Q: The target is a DUF4237 domain-containing protein from Clostridium sartagoforme.

Target sequence: MLKPGSKIDRYGGNNGTFFAEEGITIPQRAMAADSDFSTYNIYEIKREIPMRQEEIAPWFDEVGGGIQYQINPEFVKIIRSKLMPGESLIDGLIRLGYLKRL

Starting minibinder: MRLVLRAYRRLDDGRYVAYFQDDEGDGYPDIAEAPTLDELKAAIRRLPYEKMSEDMREAIQRYLR

In silico complex, binder last:
Amino acid sequence: MLKPGSKIDRYGGNNGTFFAEEGITIPQRAMAADSDFSTYNIYEIKREIPMRQEEIAPWFDEVGGGIQYQINPEFVKIIRSKLMPGESLIDGLIRLGYLKRL
Amino acid sequence: MRLVLRAYRRLDDGRYVAYFQDDEGDGYPDIAEAPTLDELKAAIRRLPYEKMSEDMREAIQRYLR
Repeated sequence: MLKPGSKIDRYGGNNGTFFAEEGITIPQRAMAADSDFSTYNIYEIKREIPMRQEEIAPWFDEVGGGIQYQINPEFVKIIRSKLMPGESLIDGLIRLGYLKRL
Repeated sequence: MRLVLRAYRRLDDGRYVAYFQDDEGDGYPDIAEAPTLDELKAAIRRLPYEKMSEDMREAIQRYLR
């Protein structure tokens, strides 16, 4: 469980389920050079979210070593069942009080 | 939709695990694991590519070159 007050970030759109420890460098994320870095957001946890936490492996000639988080797939399913029509996953998490977009 | 071959170090046992990441999806099942990165790469090279989609094969090719 990722506790209230924790900060996480993400390169990507509002329907993704993968995040990283806020502020780690792109090499620590081991992202491919052709990734889409155009959308970046930081979030604060407001209610505990079940997350899988893993260390990012060295990959794509990048060092890795940052921490990634993936929202538990069962929890994603629960949240998706509560979304309003057309509402993104992350916007739903914000509306339901789990996240704050910083 | 673009699949990316990713890897993580599993904190429970320290093994390296490869998977496909779909940016807006739930991810795919883990496809290989090994105690070291070198062994993981070897395991990936031995996967049954004939059973994979073209997107999966491209993602592996982009990484392994």

A: Every structure and binding outcome here is a computed prediction, untested by experiment.

Q: With the starting design as the reference, is the Y8K mutant predicted to bind more tightly or more loosely?

A: More loosely. Y8, on the binder's first strand, lies against the target's R52 and E54 and hydrogen bonds to R52. With lysine, the model finds no reliable bound arrangement. Losing the flat ring and placing a positive charge near an arginine may both contribute.

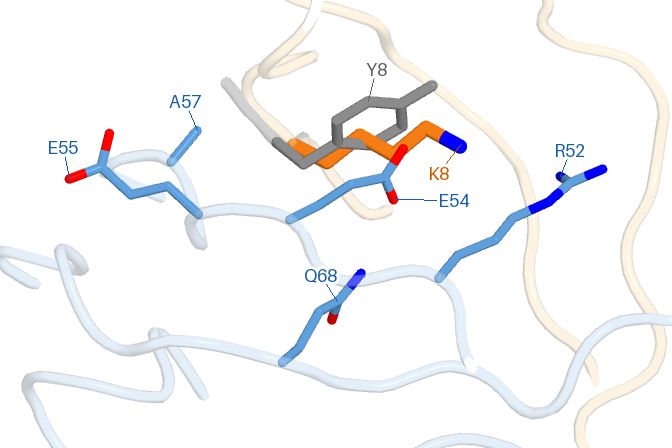
Y8K near target R52 and E54, with the old side chain gray, the new one orange and target residues blue. Throughout, dashed lines are the polar contacts of just the one model drawn; a bond that most other predictions lack is treated as absent in the text.

Q: What is the expected binding outcome of L37M with R62D?

A: Probably diminished binding. L37, in the binder's first helix, rests on target P58 and W59, while R62 in the second helix only grazes target D34. The mutant's placement becomes uncertain. Methionine is more flexible than leucine, and aspartate could repel D34, but their effects cannot be separated.

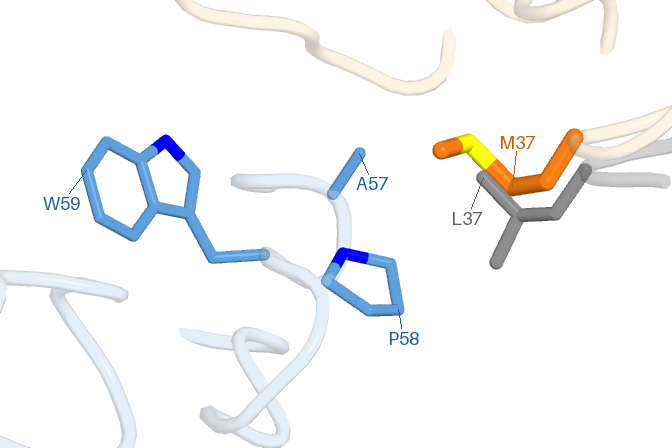
L37M beside target P58 and W59.

Q: If R9K and L37Q went into the binder, would the modelled complex be more or less stable?

A: Less stable, with no well-defined docking. Binder R9 pairs its backbone with target E55, packs against it and forms a salt bridge to it. Lysine keeps the charge but has less reach, while glutamine brings a polar amide to the nonpolar rings of target P58 and W59. Either could be responsible.

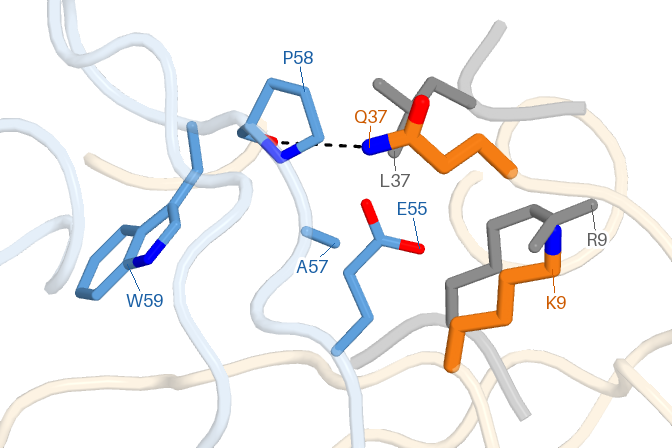
R9K and L37Q with target E55, P58 and W59.

Q: Is the A7E mutant likely to gain or lose affinity?

A: It is predicted to lose affinity. A7, on the binder's first strand, makes a backbone hydrogen bond with target A57 and tucks its methyl group against target W59. The glutamate mutant does not settle convincingly on the target, perhaps because a larger, charged side chain cannot fit where the backbones come so close.

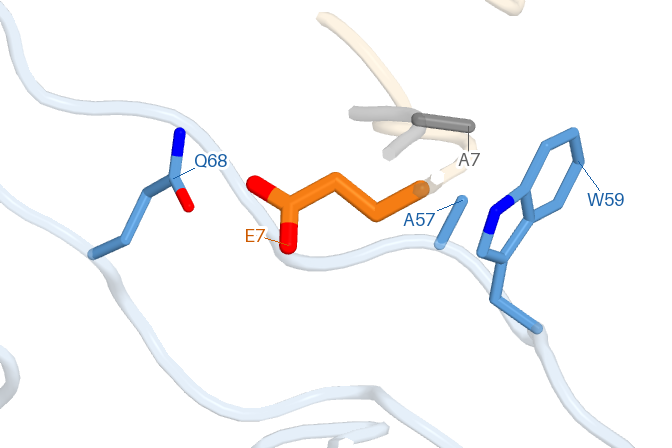
A7E, overlaid on the reference pose, near target A57 and W59.

Q: Relative to the reference, is Y63F modelled as a tighter or a looser binder?

A: Looser. Y63, in the binder's second helix, leans on target W59 and F60. Phenylalanine lacks only the hydroxyl, yet the binding mode is no longer clear. That hydroxyl has no evident partner on the target, so the contacts do not explain the loss.

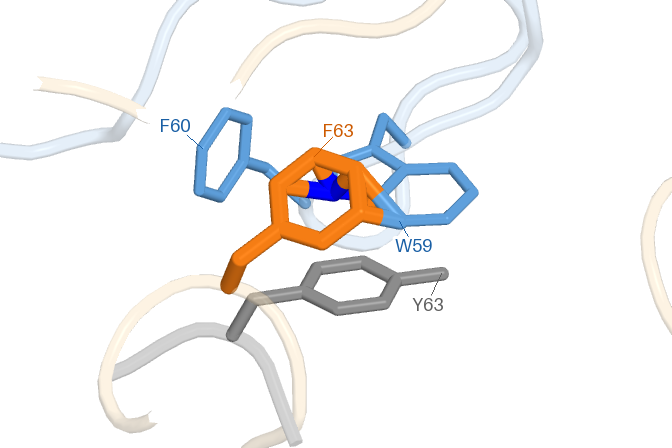
Y63F beside target W59 and F60.

Q: What should we expect from A7Y together with Y63I?

A: Probably weaker binding, and no dependable structure for the complex. Both binder positions touch target W59. Tyrosine puts a large ring where a methyl group sat, and isoleucine removes the ring that met target W59 and F60. Crowding and lost aromatic packing are both plausible causes.

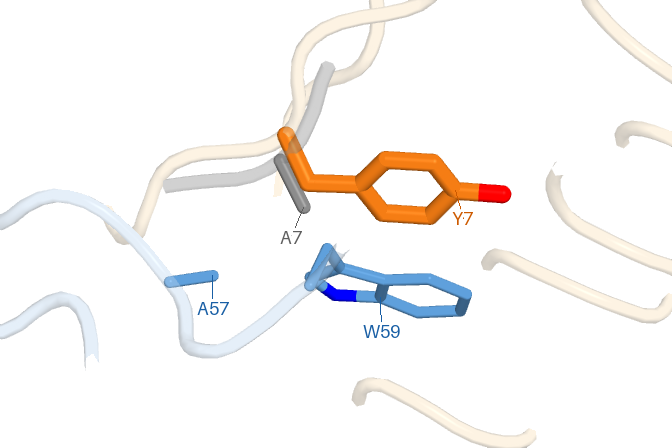
A7Y near target A57 and W59.

Q: Would Q21R and L40F make the predicted complex more or less stable?

A: Less stable. Q21, on the binder's second strand, lies on target F18, and L40 in the first helix meets target W59. The model cannot place the mutant with any assurance. Both substitutions add bulk and arginine also adds charge, but the pair does not reveal which one is poorly tolerated.

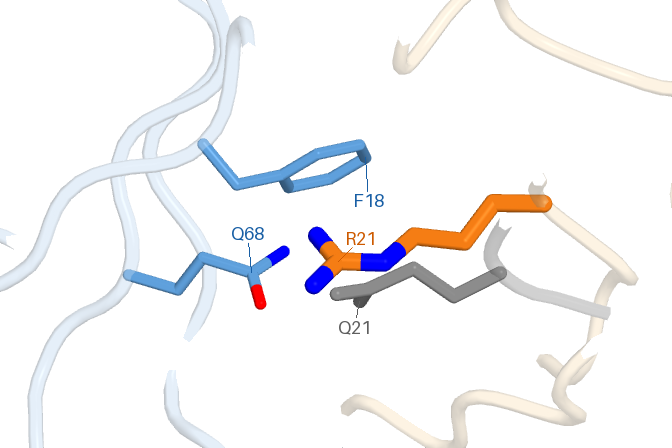
Q21R near target F18 and Q68.

Q: Are R9Y and E24S likely to raise or lower affinity?

A: They are likely to lower it, and the predicted docking is unreliable. Tyrosine cannot reproduce binder R9's salt bridge to target E55. Serine shortens E24, a binder loop residue that rests against target N15. Either loss could matter.

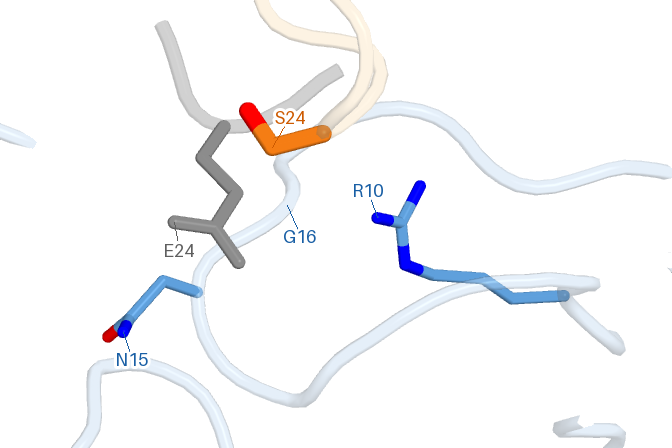
E24S, overlaid on the reference pose, near target R10, N15 and G16.

Q: Does R10V with L11F give a tighter or a looser predicted binder?

A: A looser one, with no clear position on the target. The binder's R10 only brushes target E54. L11, in the loop just after it, nestles against target Q53 and E54 and hydrogen bonds to E54 through its backbone. Phenylalanine may fit poorly there, or removing a positive charge near E54 may hurt.

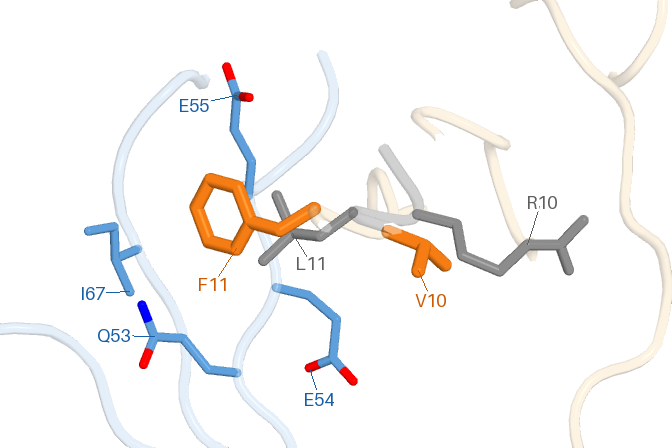
R10V and L11F with target Q53, E54 and E55.

Q: What is the expected outcome for L5V plus R9E?

A: Probably reduced binding, with the complex poorly defined. Binder L5 contacts target W59 through both packing and a backbone hydrogen bond, and valine has less reach. R9E turns an attraction to target E55 into a likely repulsion. Each mutant that replaces R9 has lost ground, though always with a second substitution present.

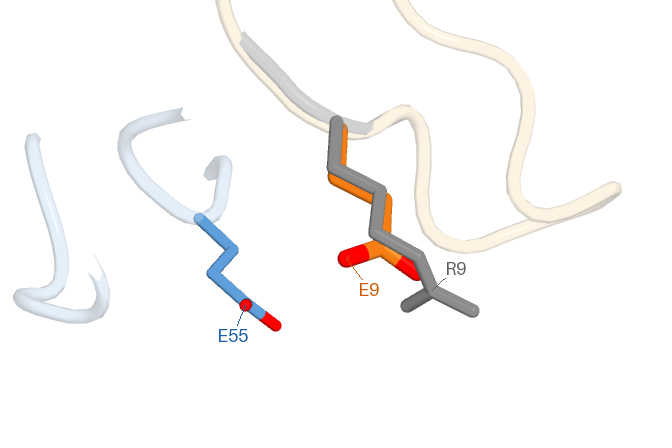
R9E, overlaid on the reference pose, beside target E55.

Q: With A7L and Y19F, would the computed complex be more or less stable?

A: Less stable, and no trustworthy arrangement emerges. Y19, on the binder's second strand, sits against target F18 and hydrogen bonds to target Q68, a bond phenylalanine cannot make. Leucine enlarges binder position 7 beside target W59. Charged, aromatic and aliphatic replacements for A7 all appear in losing mutants, which suggests limited space, although only A7E stands alone.

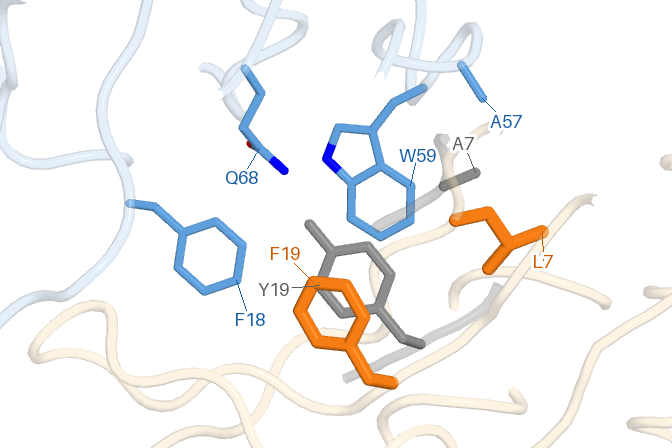
A7L and Y19F with target F18, A57, W59 and Q68.

Q: Is Y16F likely to gain or lose affinity?

A: Likely neither, as predicted affinity stays about level. Y16, on the binder's second strand, rests on target A57, and phenylalanine does the same. The hydroxyl therefore seems dispensable. With no clear gain, the reference keeps tyrosine.

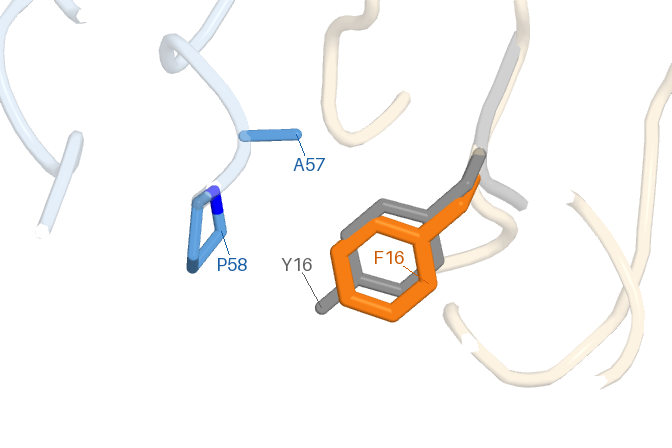
Y16F beside target A57 and P58.

Q: Is Y19H expected to bind more tightly or more loosely than the reference?

A: More loosely, with its placement in doubt. Histidine is aromatic and can form hydrogen bonds, but it is shorter than tyrosine. It may be unable to cover target F18 and reach target Q68 at once, as binder Y19 does.

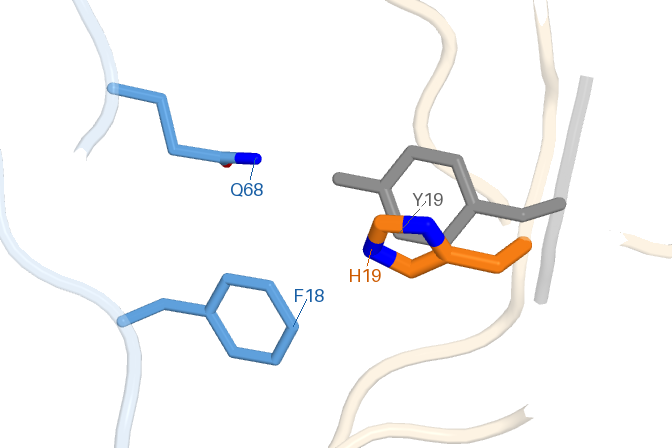
Y19H near target F18 and Q68.

Q: What outcome is predicted for Y8M with D23V?

A: Probably poorer binding, and the partners find no convincing fit. Methionine gives up the ring and hydroxyl that binder Y8 presents to target R52 and E54. Valine removes the salt bridge between D23, in a binder loop, and the target's R10. The result agrees with a need for tyrosine at position 8, but does not isolate it.

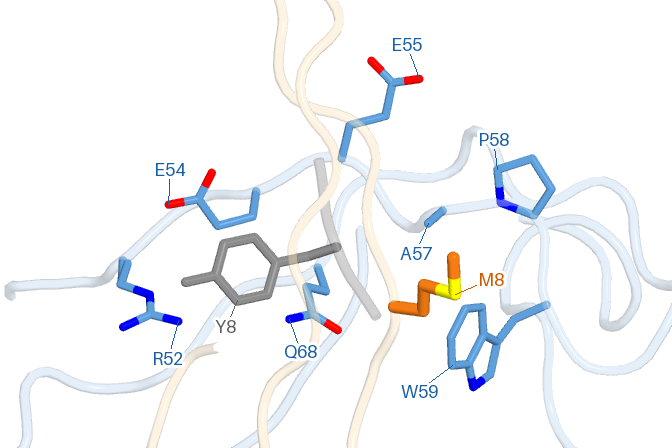
Y8M, overlaid on the reference pose, near target R52 and E54.

Q: If Y19H and L37F went in together, would the modelled complex be more or less stable?

A: Less stable, again with uncertain docking. Y19H already does this alone, presumably by disturbing the contacts with target F18 and Q68. The larger ring of binder F37 beside target P58 and W59 brings no rescue, but its own effect is unknown.

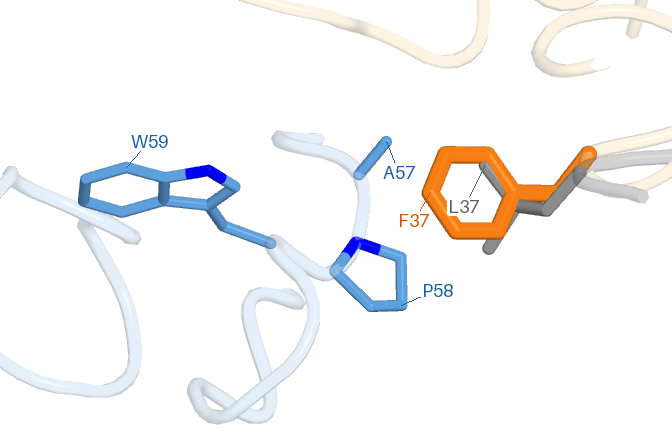
L37F beside target P58 and W59.

Q: Is K41L likely to gain or lose affinity?

A: It is predicted to gain a great deal. K41, in the binder's first helix, has no lasting contact with the target. Leucine settles against target W59, alongside binder L37 and L40, and probably extends the nonpolar cover over the tryptophan.

A binder loop also shifts. E24 and G25 form backbone hydrogen bonds with target G16 and T17, respectively, while E24 leaves target N15 and D23 loses its salt bridge to the target's R10. These changes may share in the gain. The K41L mutant becomes the reference.

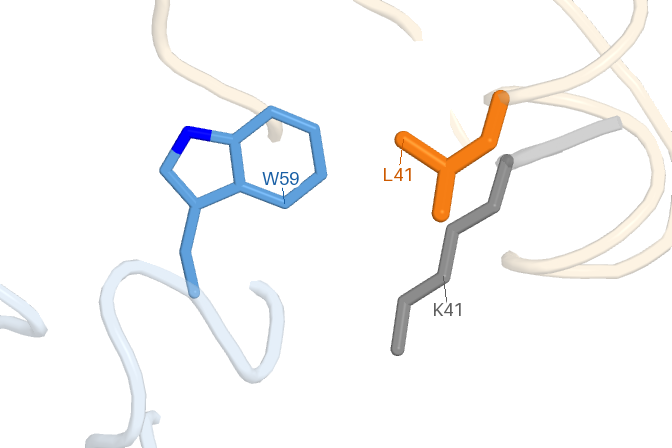
K41L beside target W59.

Q: Relative to this new reference, do Q21R and D26Q give a tighter or a looser predicted binder?

A: A much tighter one. Binder R21 keeps the contact glutamine had with target F18 and adds a hydrogen bond to target Q68, which suits arginine's long chain and hydrogen-donating tip. In the binder loop, D26 has a hydrogen bond to target T17 and a salt bridge to target R80. Q26 gives these up and only skims target N15, T17, F18 and R80.

The new bond is a possible source of the gain, but neither substitution is isolated. Q21R also appears in the losing mutant with L40F, made without K41L, so context may matter. Both substitutions are carried into the reference.

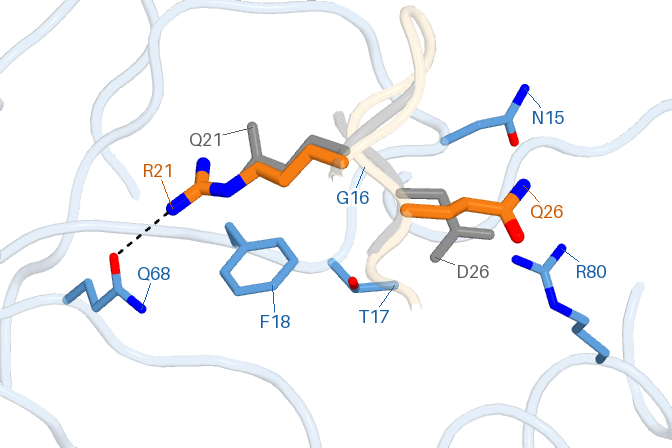
Q21R and D26Q with target T17, F18, Q68 and R80.

Q: What is the expected binding outcome of Y16M?

A: Probably greatly diminished binding, with no reliable bound structure. Methionine replaces the binder ring that rests on target A57. Since phenylalanine is tolerated here in the starting design, a flat, rigid ring appears to matter more than nonpolar character alone. The reference keeps Y16.

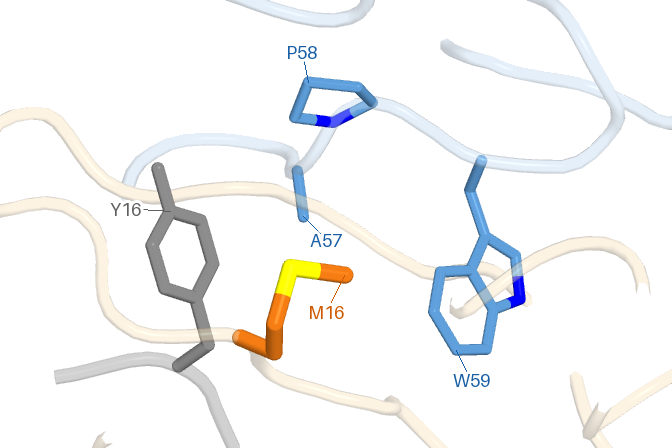
Y16M, overlaid on the reference pose, near target A57, P58 and W59.

Q: Which design is best overall?

A: The one carrying Q21R, D26Q and K41L. Its interface is confidently modelled, and it is predicted to bind far better than the starting design.

Final sequence: MRLVLRAYRRLDDGRYVAYFRDDEGQGYPDIAEAPTLDELLAAIRRLPYEKMSEDMREAIQRYLR

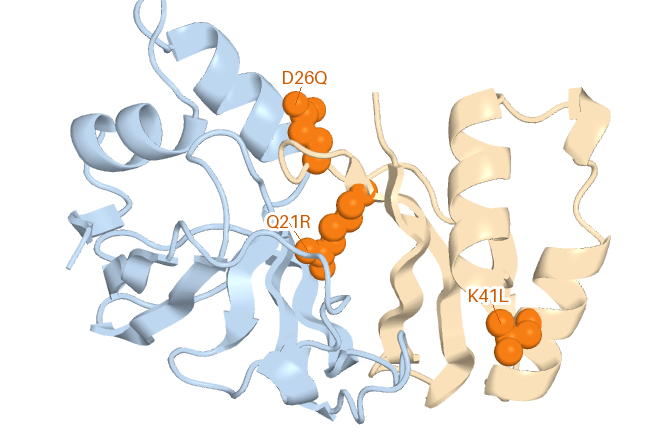
The final complex, with the target pale blue, the binder pale orange and side chains that differ from the start as orange spheres.

Q: What does this target want from a binder?

A: The predictions favor a strand running along target E54 to W59, anchored by backbone hydrogen bonds from binder L5, A7, R9 and L11. Position 7 seems to need a small side chain, and position 8 does best with tyrosine against target R52 and E54. Binder R9 complements target E55, and binder D30 pairs with target R52 in the final model.

They also favor nonpolar cover for target W59, supplied by binder L5, A7, L37, L40, L41 and Y63, with V4 and Y63 on target F60. Leucine at position 41 is the clearest single gain. Binder position 16 appears to need an aromatic ring on target A57. Target F18 and Q68 suit side chains that can both pack and hydrogen bond, as binder Y19 and R21 do, while binder E24 and G25 hold target G16 and T17 through the backbone.

The predictions argue against bulk or charge at binder position 7, lysine at 8, histidine at 19, methionine at 16 and phenylalanine at 63. Replacing binder R9 or L37 also looks risky, though that evidence comes only from paired substitutions. Salt bridges to the target's R10 and R80 appear expendable, since predicted binding improves in the mutants that lose them.